# Fitting a minibinder to a BRCT domain

Let's begin with the surface our binder covers. The target is a BRCT domain-containing protein from Hirschia, and the site lies toward the C-terminal end of the sequence shown. Helices, strands and loops come together there in a patch of hydrophobic side chains bordered by charged ones. Facing it is a helical minibinder of 91 residues.

Here is the target: MTYTPDPWLILSKKSDLAADDISQMSSEDAWEAIAQLRDLTNENHDPAVRRLRMCFVGFSPELKEKLGDEAFALGFLVDNGLTKKLDFMVCGPTAPASKIRAAEKFGVEILMEFEFKEFQETGELPIRE

And here is the starting binder: SEDERRLREAITEEDVERVLRIMEENADDVSLAASLVLREVEKMARKVGVSPKLAARSYWRRIRPKVKDADMMLTAMQVMQEVINRIEASQ

Predicted structure:
């Protein structure tokens, strides 16, 4: 299932804009505001940087959705499962060892839940590659 | 950060191997392994003068490349996540 981002939700979480101001924005205006917000918070912005892809494995369905929404709010593309195109696989308590082996084979970087939360706190990528 | 550099310098290979051995010896009891690892993490954090959470993260960066087996990797991740959870729960 393809996840479609909600730019108004992102702004409500990441900006100082009032809710009334956000609700009056067009989709295009909201995305422009997000881009400006990202530029201000990313001191080492590289214009060649592509959007990074992430999935969540080994979480309850409810927590997986919440973490996915949070990752999406940070600018990640969130996939439903492990593919060769992923940059990161975030592992929860029930992640199977077969997924860990597959991620290593694909060259996908494995993160723990707390490493994802560290990125949320600092804005810096957890792993460089 | 400067704290991350200080931790990197303070955590010896012996420290890393001790934590890894705790995980290996207690792989069937994540709660016990987490208690023992947390004790090591808090001791190191006090020694360096940094937060226990940062010390746990530094230990993980050192431990992760030493784990070659996917089942042991899963165990190590479970133990470290529990250590972090306990640090965050304390007030």
């Amino acid at each position: 299932m393809t996840y479609t981002p909600d730019p108004w939700l992102i702004l409500s979480k990441k900006s100082d804009l009032a809710a009334d101001d956000i609700s009056q924005m067009s989709s295009e205006d909201a995305w422009e505001a997000i881009a400006q917000l990202r530029d201000l918070t990313n001191e080492n912005h590289d214009p060649a940087v592509r959007r990074l892809r992430m999935c969540f494995v080994g979480f309850s369905p409810e927590l997986k959705e919440k973490l996915g929404d949070e990752a999406f709010a940070l600018g990640f593309l969130v996939d439903n499962g492990l593919t060769k195109k992923l940059d990161f696989m975030v592992c929860g308590p029930t992640a199977p060892a077969s997924k860990i082996r597959a991620a290593e084979k694909f060259g996908v970087e494995i993160l723990m839940e707390f490493e994802f939360k560290e990125f949320q706190e600092t804005g810096e990528l957890p792993i460089r590659e | 950060s400067e704290d991350e550099r200080r931790l990197r310098e303070a955590i010896t290979e012996e420290d890393v191997e001790r934590v890894l051995r705790i995980m290996e010896e207690n792989a069937d009891d994540v709660s016990l392994a987490a208690s023992l690892v947390l004790r090591e993490v808090e001791k190191m954090a006090r020694k360096v003068g940094v937060s226990p959470k940062l010390a746990a993260r530094s230990y993980w960066r050192r431990i992760r490349p030493k784990v070659k087996d996917a089942d042991m990797m899963l165990t190590a991740m479970q133990v470290m996540q529990e250590v972090i959870n306990r640090i965050e729960a304390s007030q």

The binder meets the patch mainly through its fourth helix, with R57 and W60, and its fifth, with A70, M73, M77, M80, Q81 and I84. Every residue I name from 91 upward belongs to the target. Each design is made from the best one so far, the working design, and compared with it. Nothing here is measured: the structures are predicted, and each effect comes from comparing how the modelled interfaces score.

## 1. K53->Y and D71->N

Together, K53->Y and D71->N are expected to help. On helix 4, the lysine only grazes target E121, whereas tyrosine lies against F114 and E118 and hydrogen-bonds to E118. On helix 5, position 71 stays peripheral, and elsewhere binder R61 loses its salt bridge to E118. Tyrosine plausibly suits this mixed greasy and acidic spot, though we cannot separate the two substitutions. Both enter the working design.

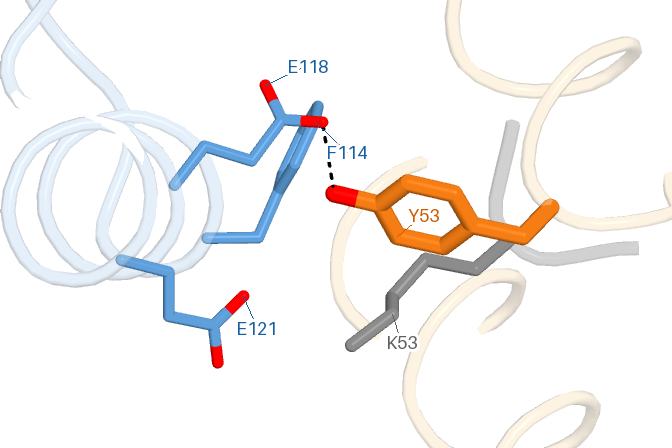
K53->Y beside target F114, E118 and E121, with the old side chain gray, the new one orange and target residues blue. These views use one predicted model apiece and draw its polar contacts as dashes; the text follows the consensus of the predictions, so the two can differ.

## 2. Y53->R and R64->A

With Y53->R and R64->A, computed binding goes down sharply, and no reliable pose emerges. We give up the tyrosine ring along with helix 4's R64, which forms a salt bridge with target E109 and a hydrogen bond to the I110 backbone. Either loss could matter, so we keep both residues.

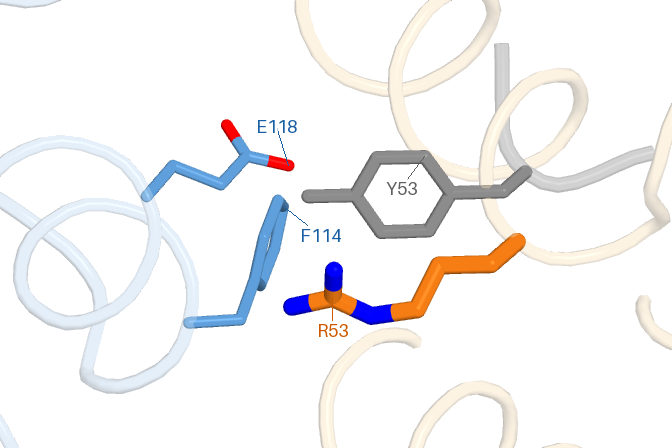
Y53->R with target F114 and E118.

## 3. R57->Q and A70->Q

The pair R57->Q and A70->Q is far inferior by the score, and the binder can't be placed with confidence. Neutral glutamine cannot replace R57's salt bridge to target E118. It may also be too long for position 70, where alanine nestles against I100 and R101. Neither substitution stays.

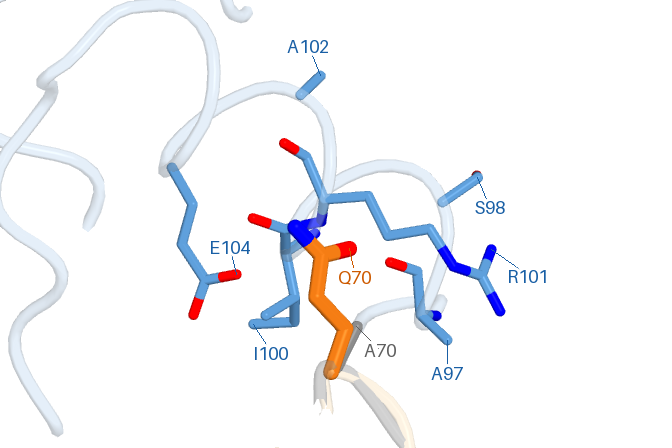
A70->Q, laid onto the earlier design's pose, among target A97, S98, I100, R101, A102 and E104.

## 4. Y53->E and E88->D

Y53->E with E88->D is expected to hurt. Glutamate makes none of the tyrosine's contacts, and an acid is probably an awkward neighbor for target E118. Position 88 has no lasting contact before or after, so suspicion falls mainly on 53. The working design stands.

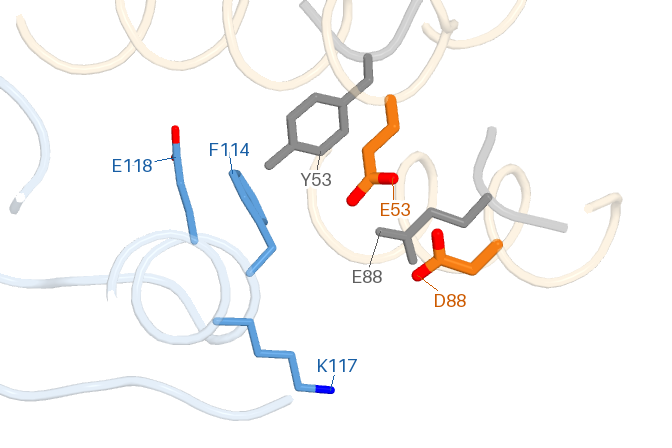
Y53->E and E88->D with target F114, K117 and E118.

## 5. Y53->L and R64->V

For Y53->L plus R64->V, computed binding goes down. Leucine fails to hold the target, and valine trades the polar links to E109 and I110 for packing against R128. Binder R61 regains a salt bridge to E118, but R57 loses its own, and M80 and Q81 lose contacts too. Hydrophobicity alone seems insufficient for this pair, and we drop it.

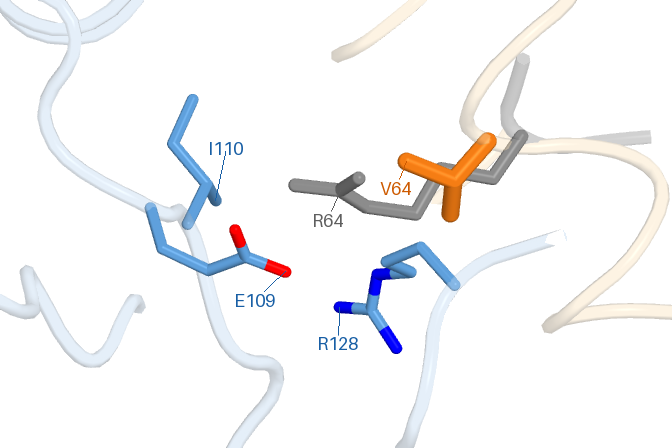
R64->V near target E109, I110 and R128.

## 6. L74->A

On its own, L74->A is superior by the score. The leucine on helix 5 rests on target A95, while alanine just brushes A95 and I100. Notice that less contact does better here. My inference is that space is tight and a small side chain lets the helix settle. We carry A74 forward.

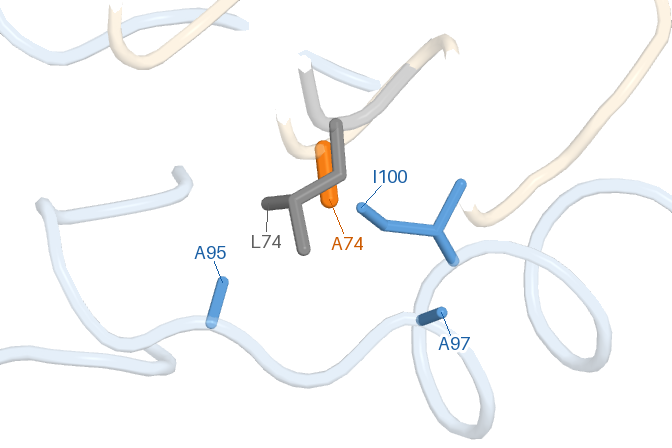
L74->A facing target A95, A97 and I100.

## 7. N71->E

N71->E is expected to help. Asparagine only skims target A97 and R101, while the longer glutamate packs against A97. Binder R64 also gains packing with R128. A negative charge may be welcome near R101, but no salt bridge appears, so the added packing is the clearer lead. E71 joins the working design.

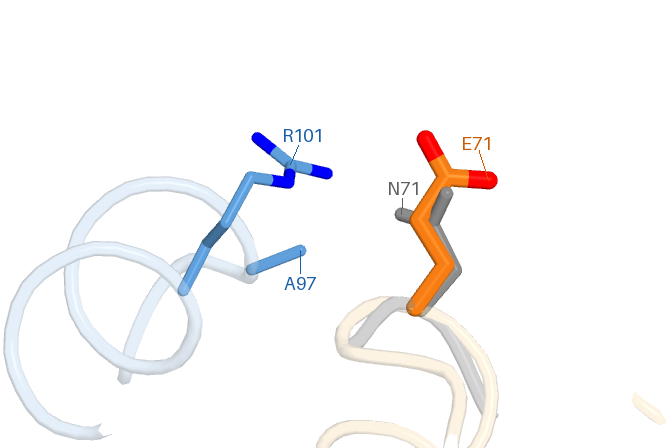
N71->E beside target A97 and R101.

## 8. A74->F

When we make A74->F, computed binding goes down steeply, leaving no trustworthy pose. A large ring replaces the methyl group next to target A95 and I100. Crowding is the likely cause, consistent with alanine outdoing leucine here. We keep the alanine.

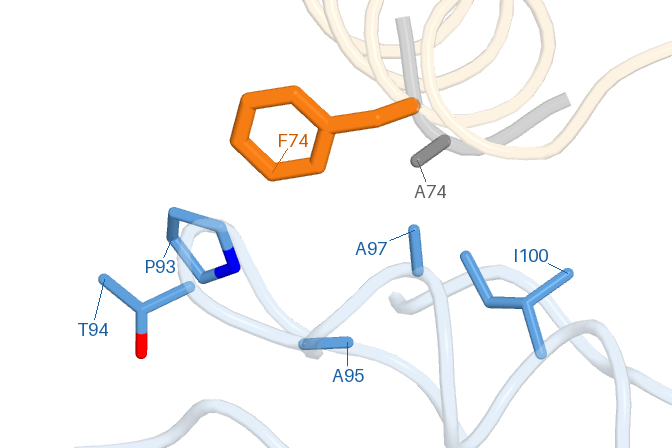
A74->F with target P93, T94, A95, A97 and I100.

## 9. A74->F and Q81->N

A74->F together with Q81->N is expected to hurt badly. Here we do get a pose, with the ring against target P96, A97 and I100, but binder A70 and E71 come away from A97. The shorter asparagine loses Q81's packing and backbone hydrogen bond at F114 and hardly reaches M112. A new salt bridge from E71 to R101 doesn't compensate. Since F74 alone is already damaging, the cost of N81 is uncertain. We take neither.

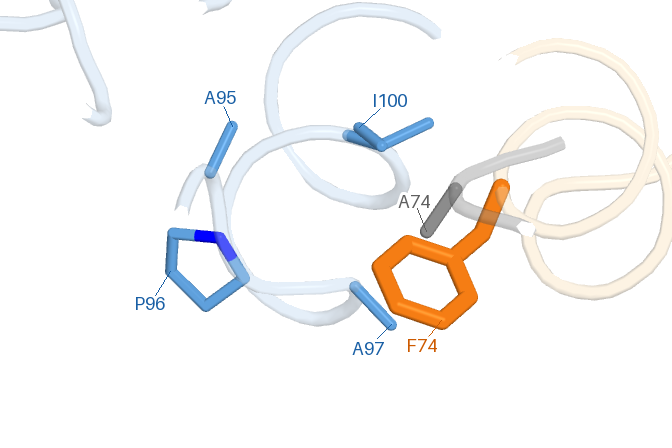
A74->F against target A95, P96, A97 and I100.

## 10. W60->F

By the score, W60->F is inferior. Tryptophan on helix 4 spans target M112 and F114, while phenylalanine reaches only M112, and binder R57 stops packing on E118. The larger double ring appears necessary to cover both hydrophobic residues, so W60 remains.

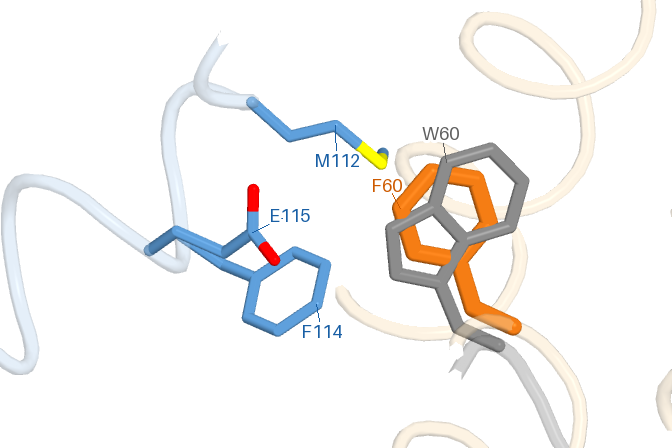
W60->F with target M112, F114 and E115.

## 11. M77->L and Q81->W

Combine M77->L with Q81->W, and computed binding goes a long way down. Methionine touches target C91, I100, I110 and M112; branched leucine misses I110. Tryptophan lies against P93, abandoning glutamine's packing on M112 and F114 and its backbone hydrogen bond. Both changes plausibly weaken the center of the interface, and both are discarded.

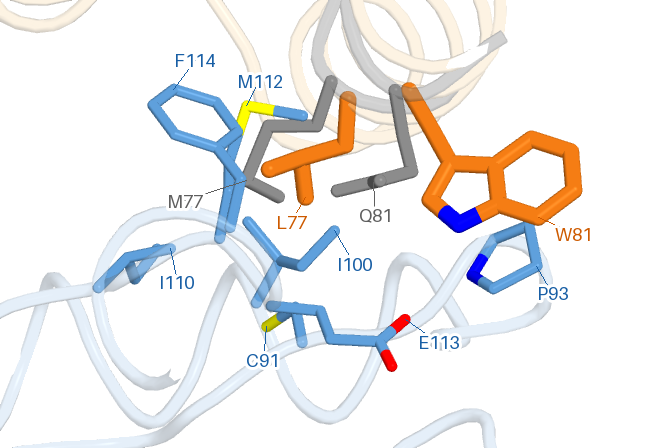
M77->L and Q81->W among target C91, P93, I100, I110, M112, E113 and F114.

## 12. P65->K and A74->F

P65->K with A74->F comes out far inferior by the score, with no dependable pose. Binder P65 has no regular contact to lose, and the ring by target A95 and I100 could account for the result alone. We learn little about lysine, and the working design is unchanged.

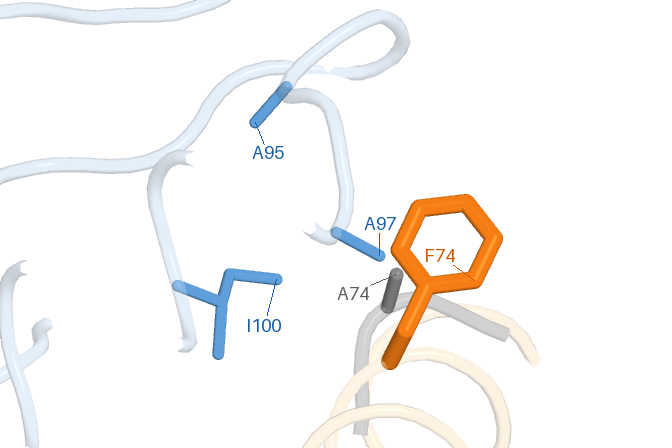
A74->F near target A95, A97 and I100.

## 13. Y53->W and M77->F

Y53->W and M77->F together are expected to hurt. The pose shifts: tryptophan makes no stable contact, phenylalanine misses target I110, and binder A70 lifts off A97 and I100. Perhaps a rigid ring can't follow the surface as flexible methionine does, although either substitution could drive the shift. We keep Y53 and M77.

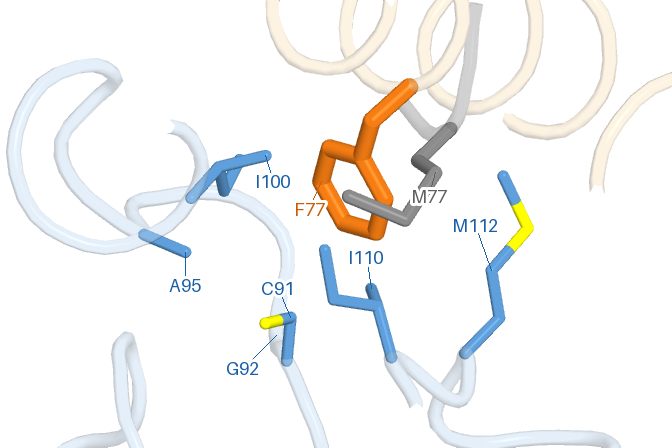
M77->F with target C91, G92, A95, I100, I110 and M112.

## 14. A70->F

With A70->F alone, computed binding goes down heavily. Alanine fits against target A97, I100 and R101; phenylalanine keeps the latter two but exchanges A97 for E104. The ring probably holds this end of helix 5 away from the target. A70 stays.

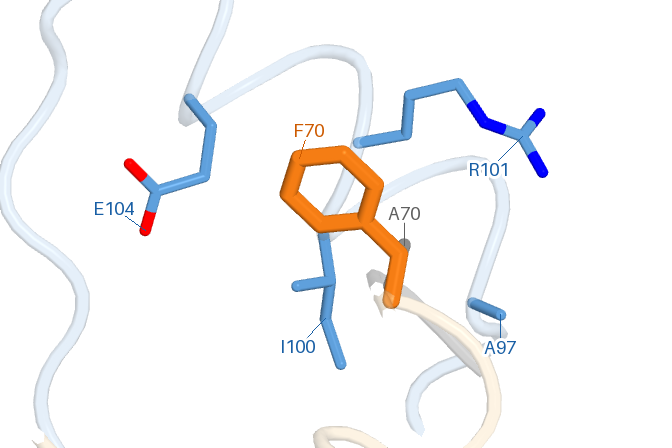
A70->F facing target A97, I100, R101 and E104.

## 15. R61->Q and T75->I

The design with R61->Q and T75->I is superior by the score. On helix 4, arginine lightly touches target I127 and E129, and glutamine only I127. Position 75, on helix 5, makes no sustained contact either way, and binder R64 actually loses its hydrogen bond to the I110 backbone. The contacts don't explain this gain. Both substitutions go forward, with neither singled out for credit.

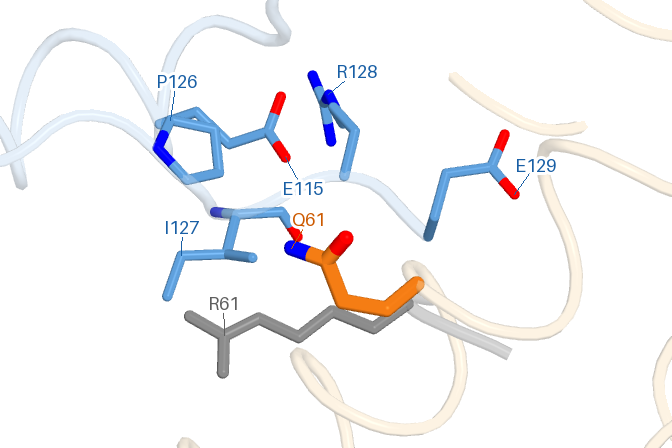
R61->Q near target E115, P126, I127, R128 and E129.

## 16. L20->I and L32->K

L20->I and L32->K leave computed binding about level. They sit on binder helices 2 and 3, and neither engages the target before or after, which fits the lack of effect. We continue without them.

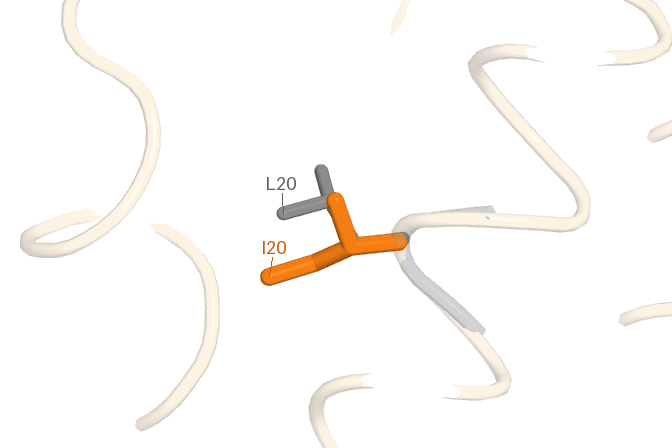
L20->I, with no target residue close enough to draw.

## 17. Y53->K and M72->V

Y53->K with M72->V is inferior by the score. Restoring the original lysine replaces packing on target F114 and E118 with a faint touch on E118. Position 72 stays off the interface, so the lost ring is the likelier cause. We retain the working design.

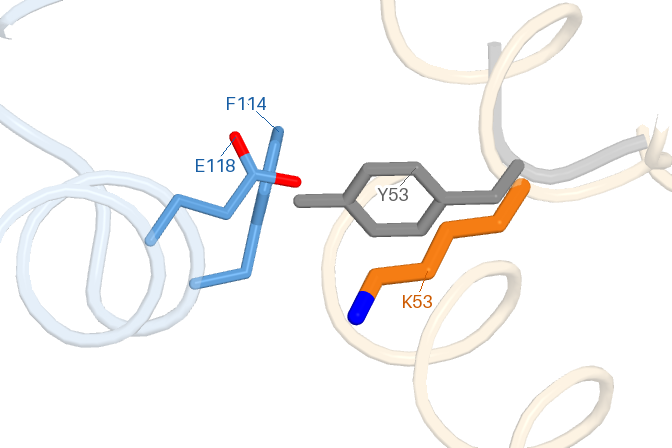
Y53->K beside target F114 and E118.

## 18. R64->D and A70->V

R64->D plus A70->V is expected to hurt severely. Aspartate swaps the salt bridge with target E109 for one with R128, removing a like-charge pairing. Valine keeps alanine's neighbors, but binder M73 and M77 both lose I100. Even this modest extra bulk may lever helix 5 outward, though the charge reversal could contribute. Neither is kept.

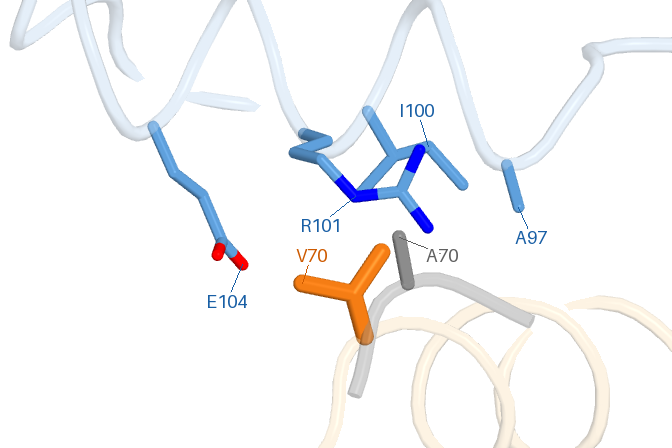
A70->V against target A97, I100, R101 and E104.

That leaves design 15 as the best overall. It carries K53->Y, D71->E, L74->A, R61->Q and T75->I, has a confidently predicted interface, and is far superior to the start by the score.

Here is its sequence: SEDERRLREAITEEDVERVLRIMEENADDVSLAASLVLREVEKMARKVGVSPYLAARSYWQRIRPKVKDAEMMAIAMQVMQEVINRIEASQ

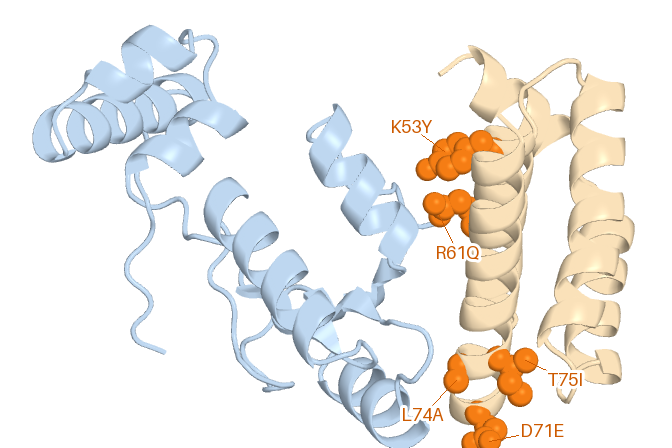
The whole final complex, with the target pale blue, the binder pale orange and side chains that differ from the start as orange spheres.

So what does this target want? At the center, the predictions favor broad hydrophobic cover: binder W60 across target M112 and F114, and flexible M77 reaching C91, I100, I110 and M112. M73, M80 and I84 add packing, though they are never varied. Glutamine at 81 both packs and hydrogen-bonds to the backbone of E113 and F114.

Around the rim, they favor tyrosine at 53 against target F114 and E118, and glutamate at 71 beside A97. The best model also pairs binder R57 with E118, R64 with E109, and E88 with K117. These three and Q81 are only ever changed alongside another residue, so their individual worth is less certain.

Near target A95, A97 and I100, the predictions favor staying small, with alanine at binder positions 70 and 74. They argue against bulk at those two positions, against shrinking W60, and against combinations that give up Y53, M77 or the polar anchors.